# Reading a minibinder's interface with a DUF4160 protein

The surface this binder covers is a stretch of strands and loops, with a short helical segment, on a DUF4160 domain-containing protein from Bacteroidota. It mixes tyrosine rings, exposed backbone and charged side chains, and the 94-residue minibinder meets it mainly with its own strands and a loop.

Target sequence (possibly one domain of the protein): MGKILILANYIFLIYGTDIYEKRKHIHVTYTHRGYKRACKFWLEPDITLDLNKKGDFSESELNEIKKLIVEHKEILISQLELFYSNQPVKAIRK

Starting binder: QVLTPDRRARLADVADRLANGDVSDERREVLAVLAPATITAVGPNSADWLLADGGHASAIVSDDNGYVDLDFKFIDPKKDPADSVEPSFVVPRQ

Here is the predicted structure of the unmutated complex.
Amino acid sequence: MGKILILANYIFLIYGTDIYEKRKHIHVTYTHRGYKRACKFWLEPDITLDLNKKGDFSESELNEIKKLIVEHKEILISQLELFYSNQPVKAIRK
Amino acid sequence: QVLTPDRRARLADVADRLANGDVSDERREVLAVLAPATITAVGPNSADWLLADGGHASAIVSDDNGYVDLDFKFIDPKKDPADSVEPSFVVPRQ
């Protein structure tokens, strides 16, 4: 699938294979000069970190990411609804 | 869906970059898993595969200021899709 929201260096993305998971979630990546980190948050029933996919993020960075997800939840859910309906999804850059 | 020559050439170039240079064991494993796989979808910066074992894979390719980001998700057909393996690589652009 691809990127769905871009907030400076934070990239929110959906894999095509996310279609095989019933529980809505979002992948968050951060890249700086060849260093890449990635984590996963569940969006249902509440916004929670997937404890098995924390990436190399610190607790403080994960809390910041969670706040960004809460702030942009409407955009993320709207993009996911398009994805699960087999509709084109275009990245939103802010 | 028909793969365009341009999109297929781009995926081949990324695979060559992943294979060339100082290749880690994880990069070698990814290439070995994808080599026998069947491409099932191609987007502008993404691809999906049906793996030889019946599992699924997705990749997202991004350009990042002199680097190429490669984000993968692999689903084992015998495991919960949420237990996916999600390797990421950053490769210098030549």
């Amino acid at each position: 699938m691809g990127k769905i929201l871009i907030l400076a260096n934070y990239i929110f993305l959906i894999y095509g294979t996310d279609i095989y998971e019933k529980r809505k979630h979002i992948h968050v990546t951060y890249t700086h000069r060849g260093y890449k980190r990635a984590c996963k948050f569940w969006l249902e029933p509440d916004i929670t970190l997937d404890l098995n996919k924390k990436g190399d993020f610190s607790e403080s960075e994960l809390n910041e990411i969670k706040k960004l997800i809460v702030e942009h939840k409407e955009i993320l859910i709207s993009q996911l609804e398009l994805f699960y309906s087999n509709q084109p999804v275009k990245a939103i850059r802010k | 869906q028909v793969l365009t020559p341009d999109r297929r050439a781009r995926l081949a170039d990324v695979a060559d970059r992943l294979a060339n240079g100082d290749v880690s064991d994880e990069r070698r494993e990814v290439l070995a898993v994808l080599a026998p796989a069947t491409i099932t979808a191609v987007g502008p910066n993404s691809a999906d595969w049906l793996l030889a074992d019946g599992g699924h894979a997705s990749a997202i390719v991004s350009d990042d200021n002199g680097y190429v980001d490669l984000d993968f998700k692999f689903i084992d057909p015998k495991k919960d899709p949420a237990d996916s393996v999600e390797p990421s690589f950053v490769v210098p652009r030549q």

All structures and binding effects here are computed rather than measured, so they may be mistaken. Each round makes substitutions in the baseline, meaning the best binder so far.

## Round 1: S46T+I60P+I75V

Binder Ser46 hydrogen-bonds to the backbone of target Met1. Ile60 rests against the target's Gly2, Leu13 and Tyr15, and Ile75 against its Thr17 and Tyr20.

Think of this trio as a large downgrade to predicted binding. Thr46 loses the hydrogen bond, Pro60 keeps only target Tyr15, and Val75 no longer reaches target Tyr20. Proline lacks the backbone NH used in strand pairing and is a plausible culprit, though the three effects can't be separated. The baseline stays.

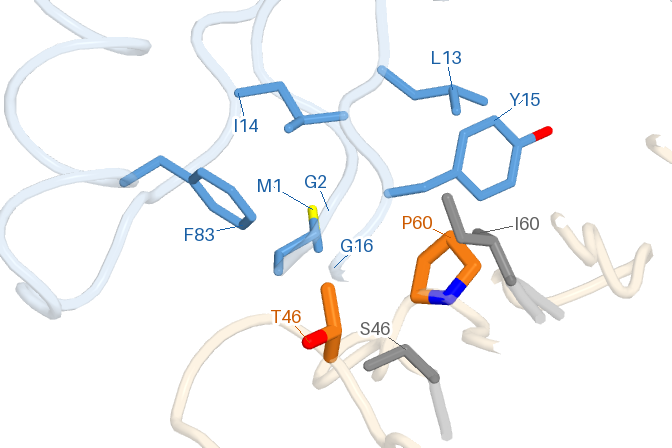
I60P and S46T near target Met1, Gly2, Leu13, Tyr15 and Gly16, with old side chains gray, new ones orange and target residues blue. In every panel, a dashed line is a polar contact in that particular model; some don't hold up in repeat predictions, and the text doesn't count them.

## Round 2: V30I+D69E+V85I

Binder Asp69 hydrogen-bonds to target Thr31 and forms a salt bridge with target Lys36. Val30, in a helix, and Val85, in a loop, have no steady contact with the target.

Incorporating these substitutions is predicted to boost affinity, and all three carry forward. Glu69 keeps the same partners, while neither isoleucine engages the target. Elsewhere, binder Asp48 meets target Gly16, Asp64 pairs with target Lys3, and Tyr67 bonds to the backbone of target Gly34. The interface may settle more snugly, but no single substitution can take the credit.

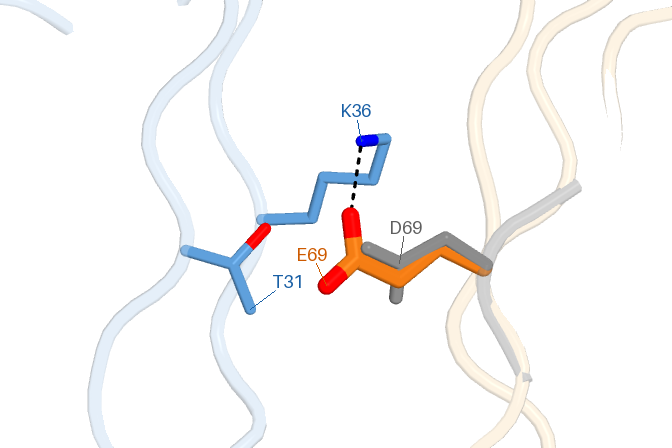
D69E beside target Thr31 and Lys36.

## Round 3: S58Q+F72Y

Binder Ser58 sits against target Tyr15, hydrogen-bonding to Thr17 and to the backbone of Gly16 and Thr17. Binder Phe72 only grazes that tyrosine.

The variant's predicted affinity drops sharply, so the baseline holds. Gln58 bonds to the backbone of target Met1 and Gly16 but loses Thr17, while Tyr72 remains peripheral. Glutamine probably overshoots a site suited to serine, although F72Y may contribute.

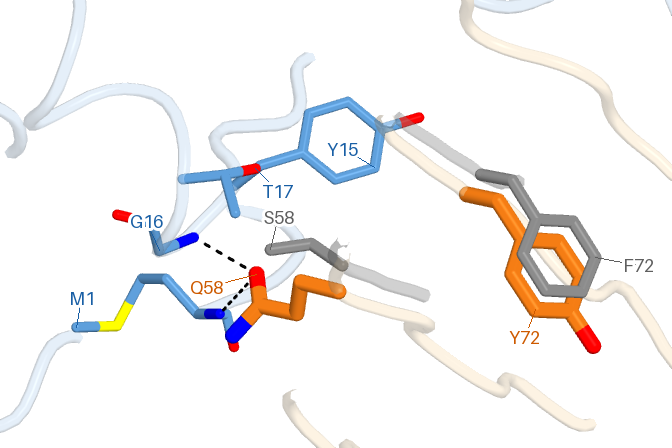
S58Q and F72Y with target Met1, Tyr15, Gly16 and Thr17.

## Round 4: D64E

Binder Asp64, on a strand, forms a salt bridge with target Lys3.

In simulations of the complex, D64E is predicted to bind about as favorably as the baseline and is not adopted. Glu64 keeps that bridge, adds one to target Arg93 and touches the target's Ile6 and Ile11. The cost of ordering a longer, more flexible side chain may cancel those gains.

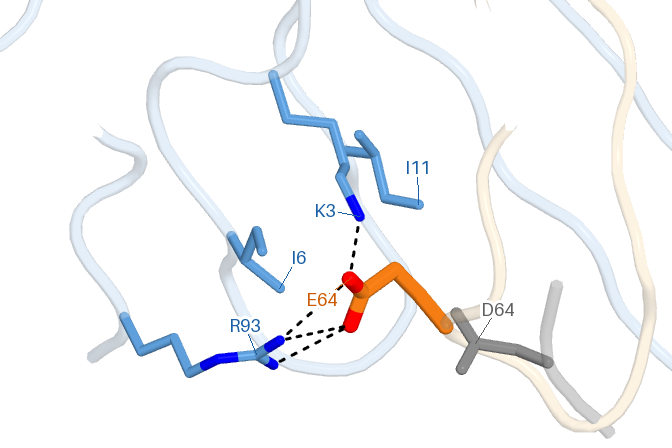
D64E among target Lys3, Ile6, Ile11 and Arg93.

## Round 5: D16T

Binder Asp16 lies in the first helix and makes no lasting contact with the target.

If the binder takes on D16T, its engagement with the target is expected to be enhanced, and this becomes the baseline. Thr16 stays clear of the target too, and binder Asp71 loses a contact with target Leu13. The contacts don't explain the gain; an effect on the binder's fold or charge is possible.

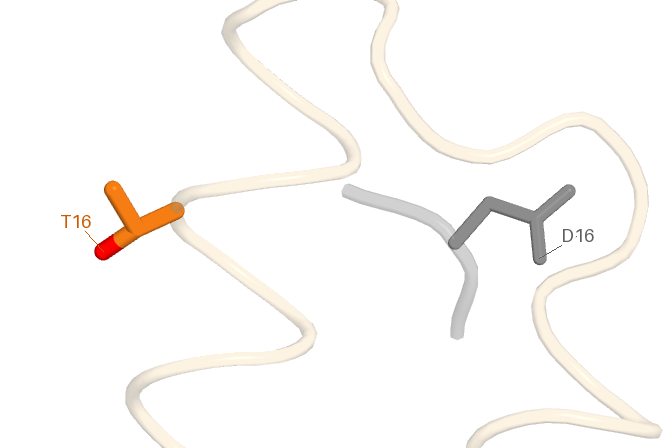
D16T, with the old binder laid onto the new pose and no target residue close enough to draw.

## Round 6: S58D+D83N

Binder Ser58 hydrogen-bonds to the target's Gly16 and Thr17, while Asp83, in the loop, just brushes target Lys53.

If this pair is tested, it is predicted to come out far behind the baseline, which stays. Asp58 keeps its bonds to target Thr17 but loses the one to Gly16, and binder Ser46 lets go of the Met1 backbone. Asn83 remains marginal. A carboxylate can't donate a hydrogen bond as serine does and is costly to bury, which may matter here, though D83N could share the blame.

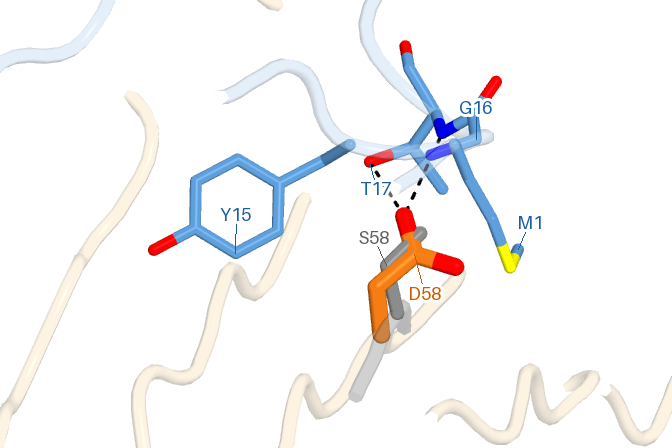
S58D beside target Met1, Tyr15, Gly16 and Thr17.

## Round 7: D48Y+I75Y

Binder Asp48 touches target Gly16, and Ile75 lies against target Thr17 and Tyr20.

Consider this pair a major downgrade to modelled binding; neither is kept. Tyr48 shifts to target Thr17, and Tyr75 bonds to the backbone of Tyr20. However, that target tyrosine loses its hydrogen bond with binder His56 and its contact with binder Pro81. The added rings likely crowd an already fitted patch.

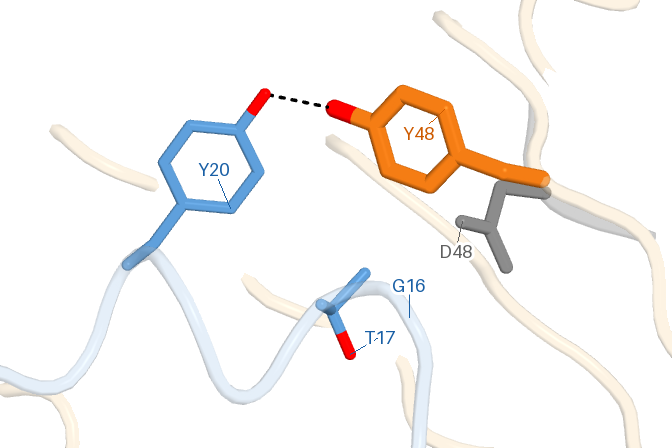
D48Y near target Gly16, Thr17 and Tyr20.

## Round 8: A57N+P81L

Binder Ala57 sits on a strand, scarcely reaching target Thr17. Pro81, in the loop, leans on target Tyr20.

Incorporating both is expected to reduce affinity greatly, and the baseline stands. The variant can't be placed reliably on the target, so there are no new contacts to interpret. Leucine may loosen a loop that proline stiffens, or asparagine may disturb the strand.

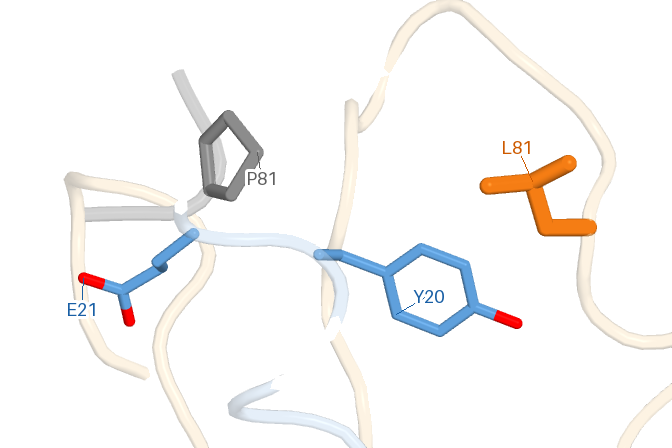
P81L by target Tyr20 and Glu21, with the variant laid onto the earlier design's pose.

## Round 9: E86V

Binder Glu86, in the loop, hydrogen-bonds to target His27 and lies along target Lys53.

The variant's computed affinity decreases, so Glu86 stays. Val86 still touches the lysine but can't bond to the histidine, which binder Lys73 picks up instead. A likely reason for the decline is that this polar spot, beside a positive charge, suits an acid better than a hydrocarbon.

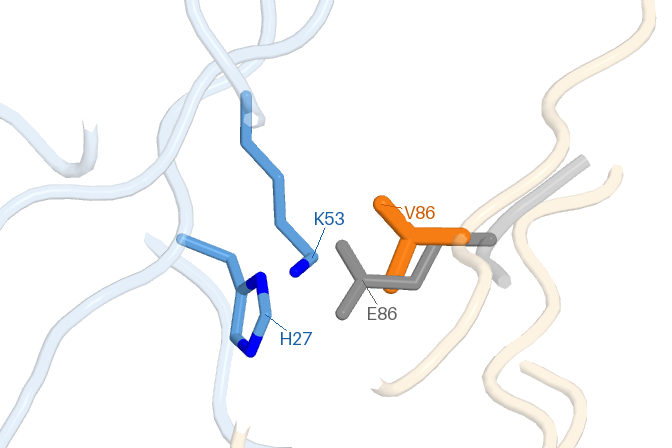
E86V with target His27 and Lys53.

## Round 10: K73Y

Binder Lys73 lies against target Tyr15 and forms salt bridges with the target's Asp18 and Glu21.

In simulations, K73Y is predicted to bind far less favorably than the baseline and is dropped. No trustworthy arrangement of the complex emerges. Lysine offers a slim hydrocarbon stem to the ring and a positive tip to the acids. Tyrosine brings bulk without charge, so it probably removes an important anchor.

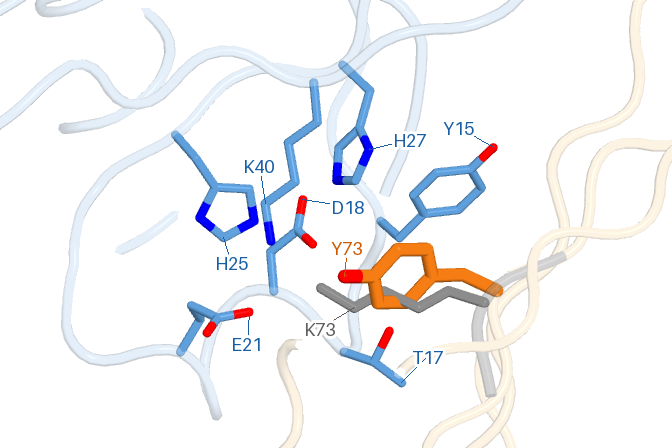
K73Y amid target Tyr15, Asp18, Glu21, His25 and His27.

## Round 11: I75H+E86F

Binder Ile75 contacts target Thr17 and Tyr20, while Glu86 meets target His27 and Lys53.

With both substitutions, the binder's predicted engagement is severely impaired, leaving the baseline unchanged. Phe86 touches the target's Tyr15, His27 and Lys53, but His75 has no steady partner. Binder His56 also loses its bond to target Tyr20, and Ser58 its bond to Gly16. Losing either the isoleucine's fit or the acid could be responsible.

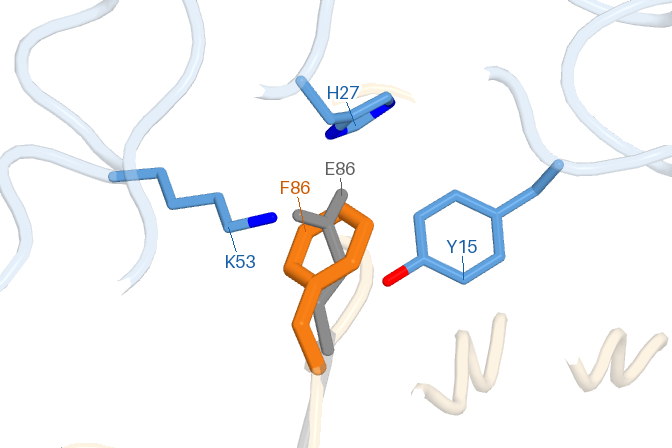
E86F against target Tyr15, His27 and Lys53.

## Round 12: S58H

Binder Ser58 nestles against target Tyr15, with hydrogen bonds to the neighboring Gly16 and Thr17.

Tested on its own, S58H is expected to finish well behind the baseline, so serine stays. His58 still touches all these residues and bonds to the backbone of target Met1 and Gly16, but the bonds to Thr17 disappear. Together with the glutamine and aspartate variants, this suggests the site needs a small, neutral hydroxyl.

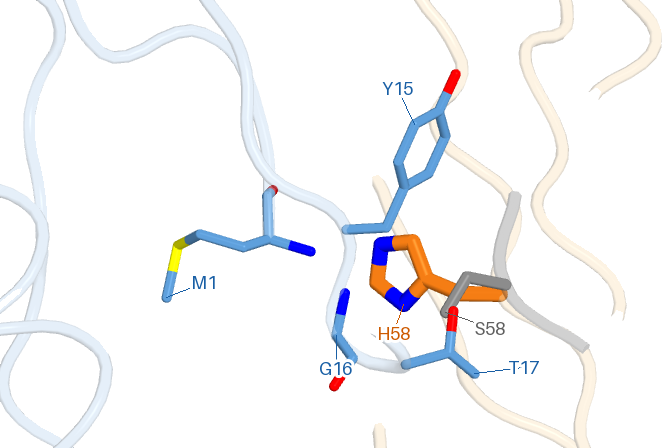
S58H beside target Met1, Tyr15, Gly16 and Thr17.

## Round 13: Y67F

Binder Tyr67 lies across target Arg33 and Gly34 and hydrogen-bonds to the glycine's backbone.

Think of Y67F as roughly neutral for predicted binding; the baseline keeps tyrosine. Phe67 retains only the contact with target Gly34, and binder Glu86 loses its bond to target His27. Neither hydrogen bond appears essential, perhaps because water can satisfy the same groups.

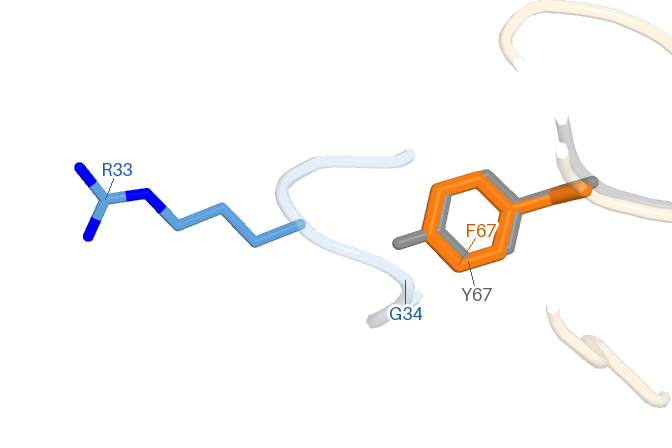
Y67F next to target Arg33 and Gly34.

## Round 14: Y67E+K73P+D83S

Binder Tyr67 covers target Arg33 and Gly34, Lys73 pairs with target Asp18 and Glu21, and Asp83 skims target Lys53.

Incorporating all three is predicted to cut affinity steeply, and none is retained. The complex has no dependable modelled arrangement. K73P is the leading suspect, since it removes the charge, as K73Y does, and puts proline in a strand. The other substitutions may add to the damage.

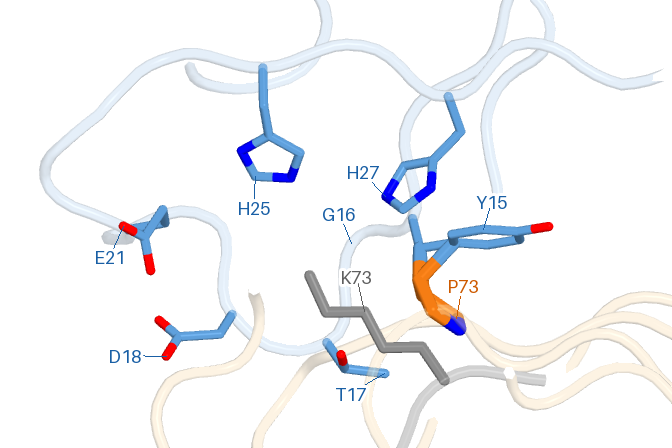
K73P near target Tyr15, Asp18, Glu21, His25 and His27.

## Round 15: Y67F+A82N

Binder Tyr67 contacts target Arg33 and Gly34. Ala82, in the loop, rests on target Trp42 and hydrogen-bonds through its backbone to target Lys53.

This variant's modelled affinity falls a long way, so the baseline remains. Phe67 keeps both neighbors. Asn82 still touches the tryptophan but loses the backbone bond, and binder Pro81 leaves target Tyr20. Because Y67F alone is about neutral, A82N is the likely cause, its larger polar side chain apparently displacing the loop.

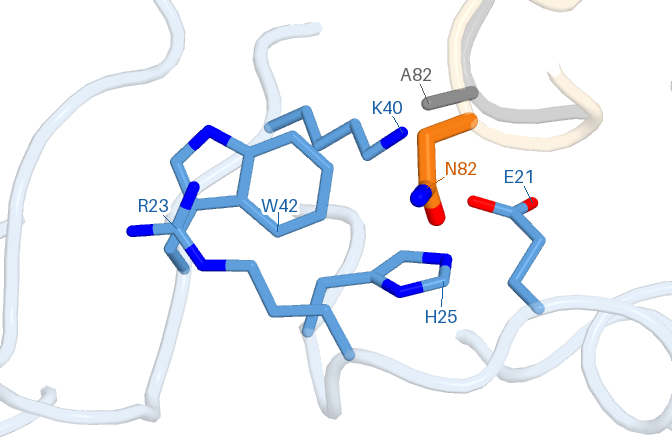
A82N near target Glu21, Arg23, His25, Lys40 and Trp42.

## Round 16: W49F+E69H

Binder Trp49, on a strand, has no steady target contact. Glu69 hydrogen-bonds to target Thr31 and forms a salt bridge with target Lys36.

In simulations, this variant is predicted to bind more favorably than the baseline and replaces it. Phe49 stays off the target, while His69 touches both of the glutamate's partners and hydrogen-bonds to Lys36. Target Lys53 gains a hydrogen bond from binder Ser84 and a salt bridge with Glu86, although Glu86 releases target His27 and Asp64 loses its bridge to target Lys3. A better-seated loop may explain the gain, but either substitution could be behind it.

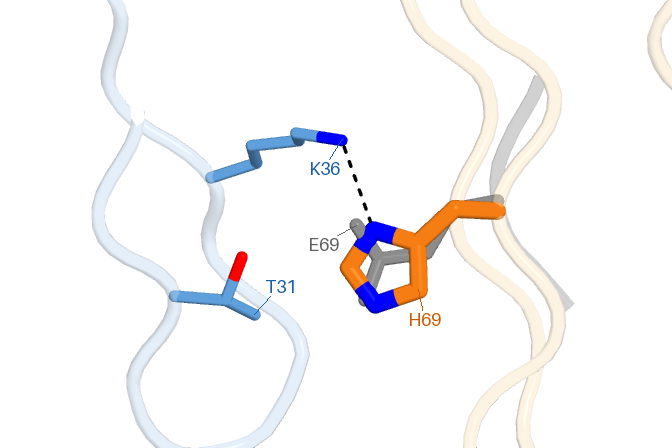
E69H beside target Thr31 and Lys36.

## Round 17: A57G+N65F+D71N

Binder Ala57 and Asn65 make only glancing contact with target Thr17 and Asn9, respectively. Asp71 touches target Tyr15 and forms a salt bridge with target Lys36.

If the binder takes on this trio, its predicted engagement is impaired, so the baseline is retained. Gly57 remains marginal, and Phe65 reaches the target's Ile6, Asn9 and Thr31. Asn71 touches target Leu13 and Tyr15 but loses the bridge, and target Lys53 loses its newest bonds. Those polar losses may outweigh the added packing, or glycine may weaken the strand.

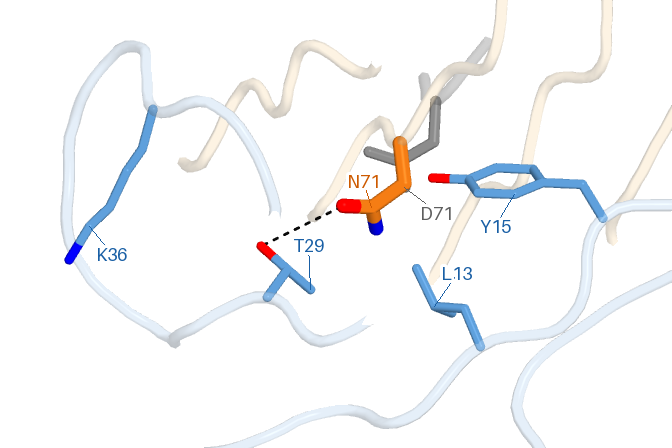
D71N with target Leu13, Tyr15, Thr29 and Lys36.

## The resulting design

The overall best is the round 16 variant, which carries D16T+V30I+W49F+D69H+V85I relative to the start. It is predicted to bind far better than the starting binder, with a confidently modelled interface.

Final binder: QVLTPDRRARLADVATRLANGDVSDERREILAVLAPATITAVGPNSADFLLADGGHASAIVSDDNGYVHLDFKFIDPKKDPADSIEPSFVVPRQ

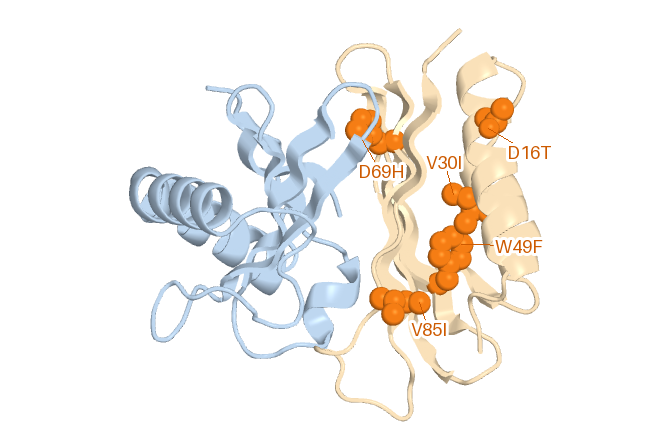
The whole final complex, with the target pale blue, the binder pale orange and side chains that differ from the start as orange spheres.

## What this target wants

The predictions favor preserving the close fit around the target's Tyr15 to Glu21. The clearest preferences are a small hydroxyl at binder position 58, facing target Gly16 and Thr17, and a long, positive side chain at 73, reaching target Asp18 and Glu21. In the binder's loop, they favor a small residue at 82 against target Trp42 and an acid at 86 beside target Lys53.

Less certainly, since the evidence comes from combined substitutions, they favor the binder's isoleucines at 60 and 75, Ser46 by target Met1, Pro81 against target Tyr20, and Asp71 and His69 by target Lys36. Binder position 64 tolerates either acid, and 67 either tyrosine or phenylalanine. Positions away from the interface are worth exploring, as D16T shows.

The models argue against proline in the contacting strands, bulk or charge at 58, removing the charge at 73 or 86, and crowding target Tyr20. Extra contacts alone don't bring better predicted binding, especially when they displace well-placed hydrogen bonds and charge pairs.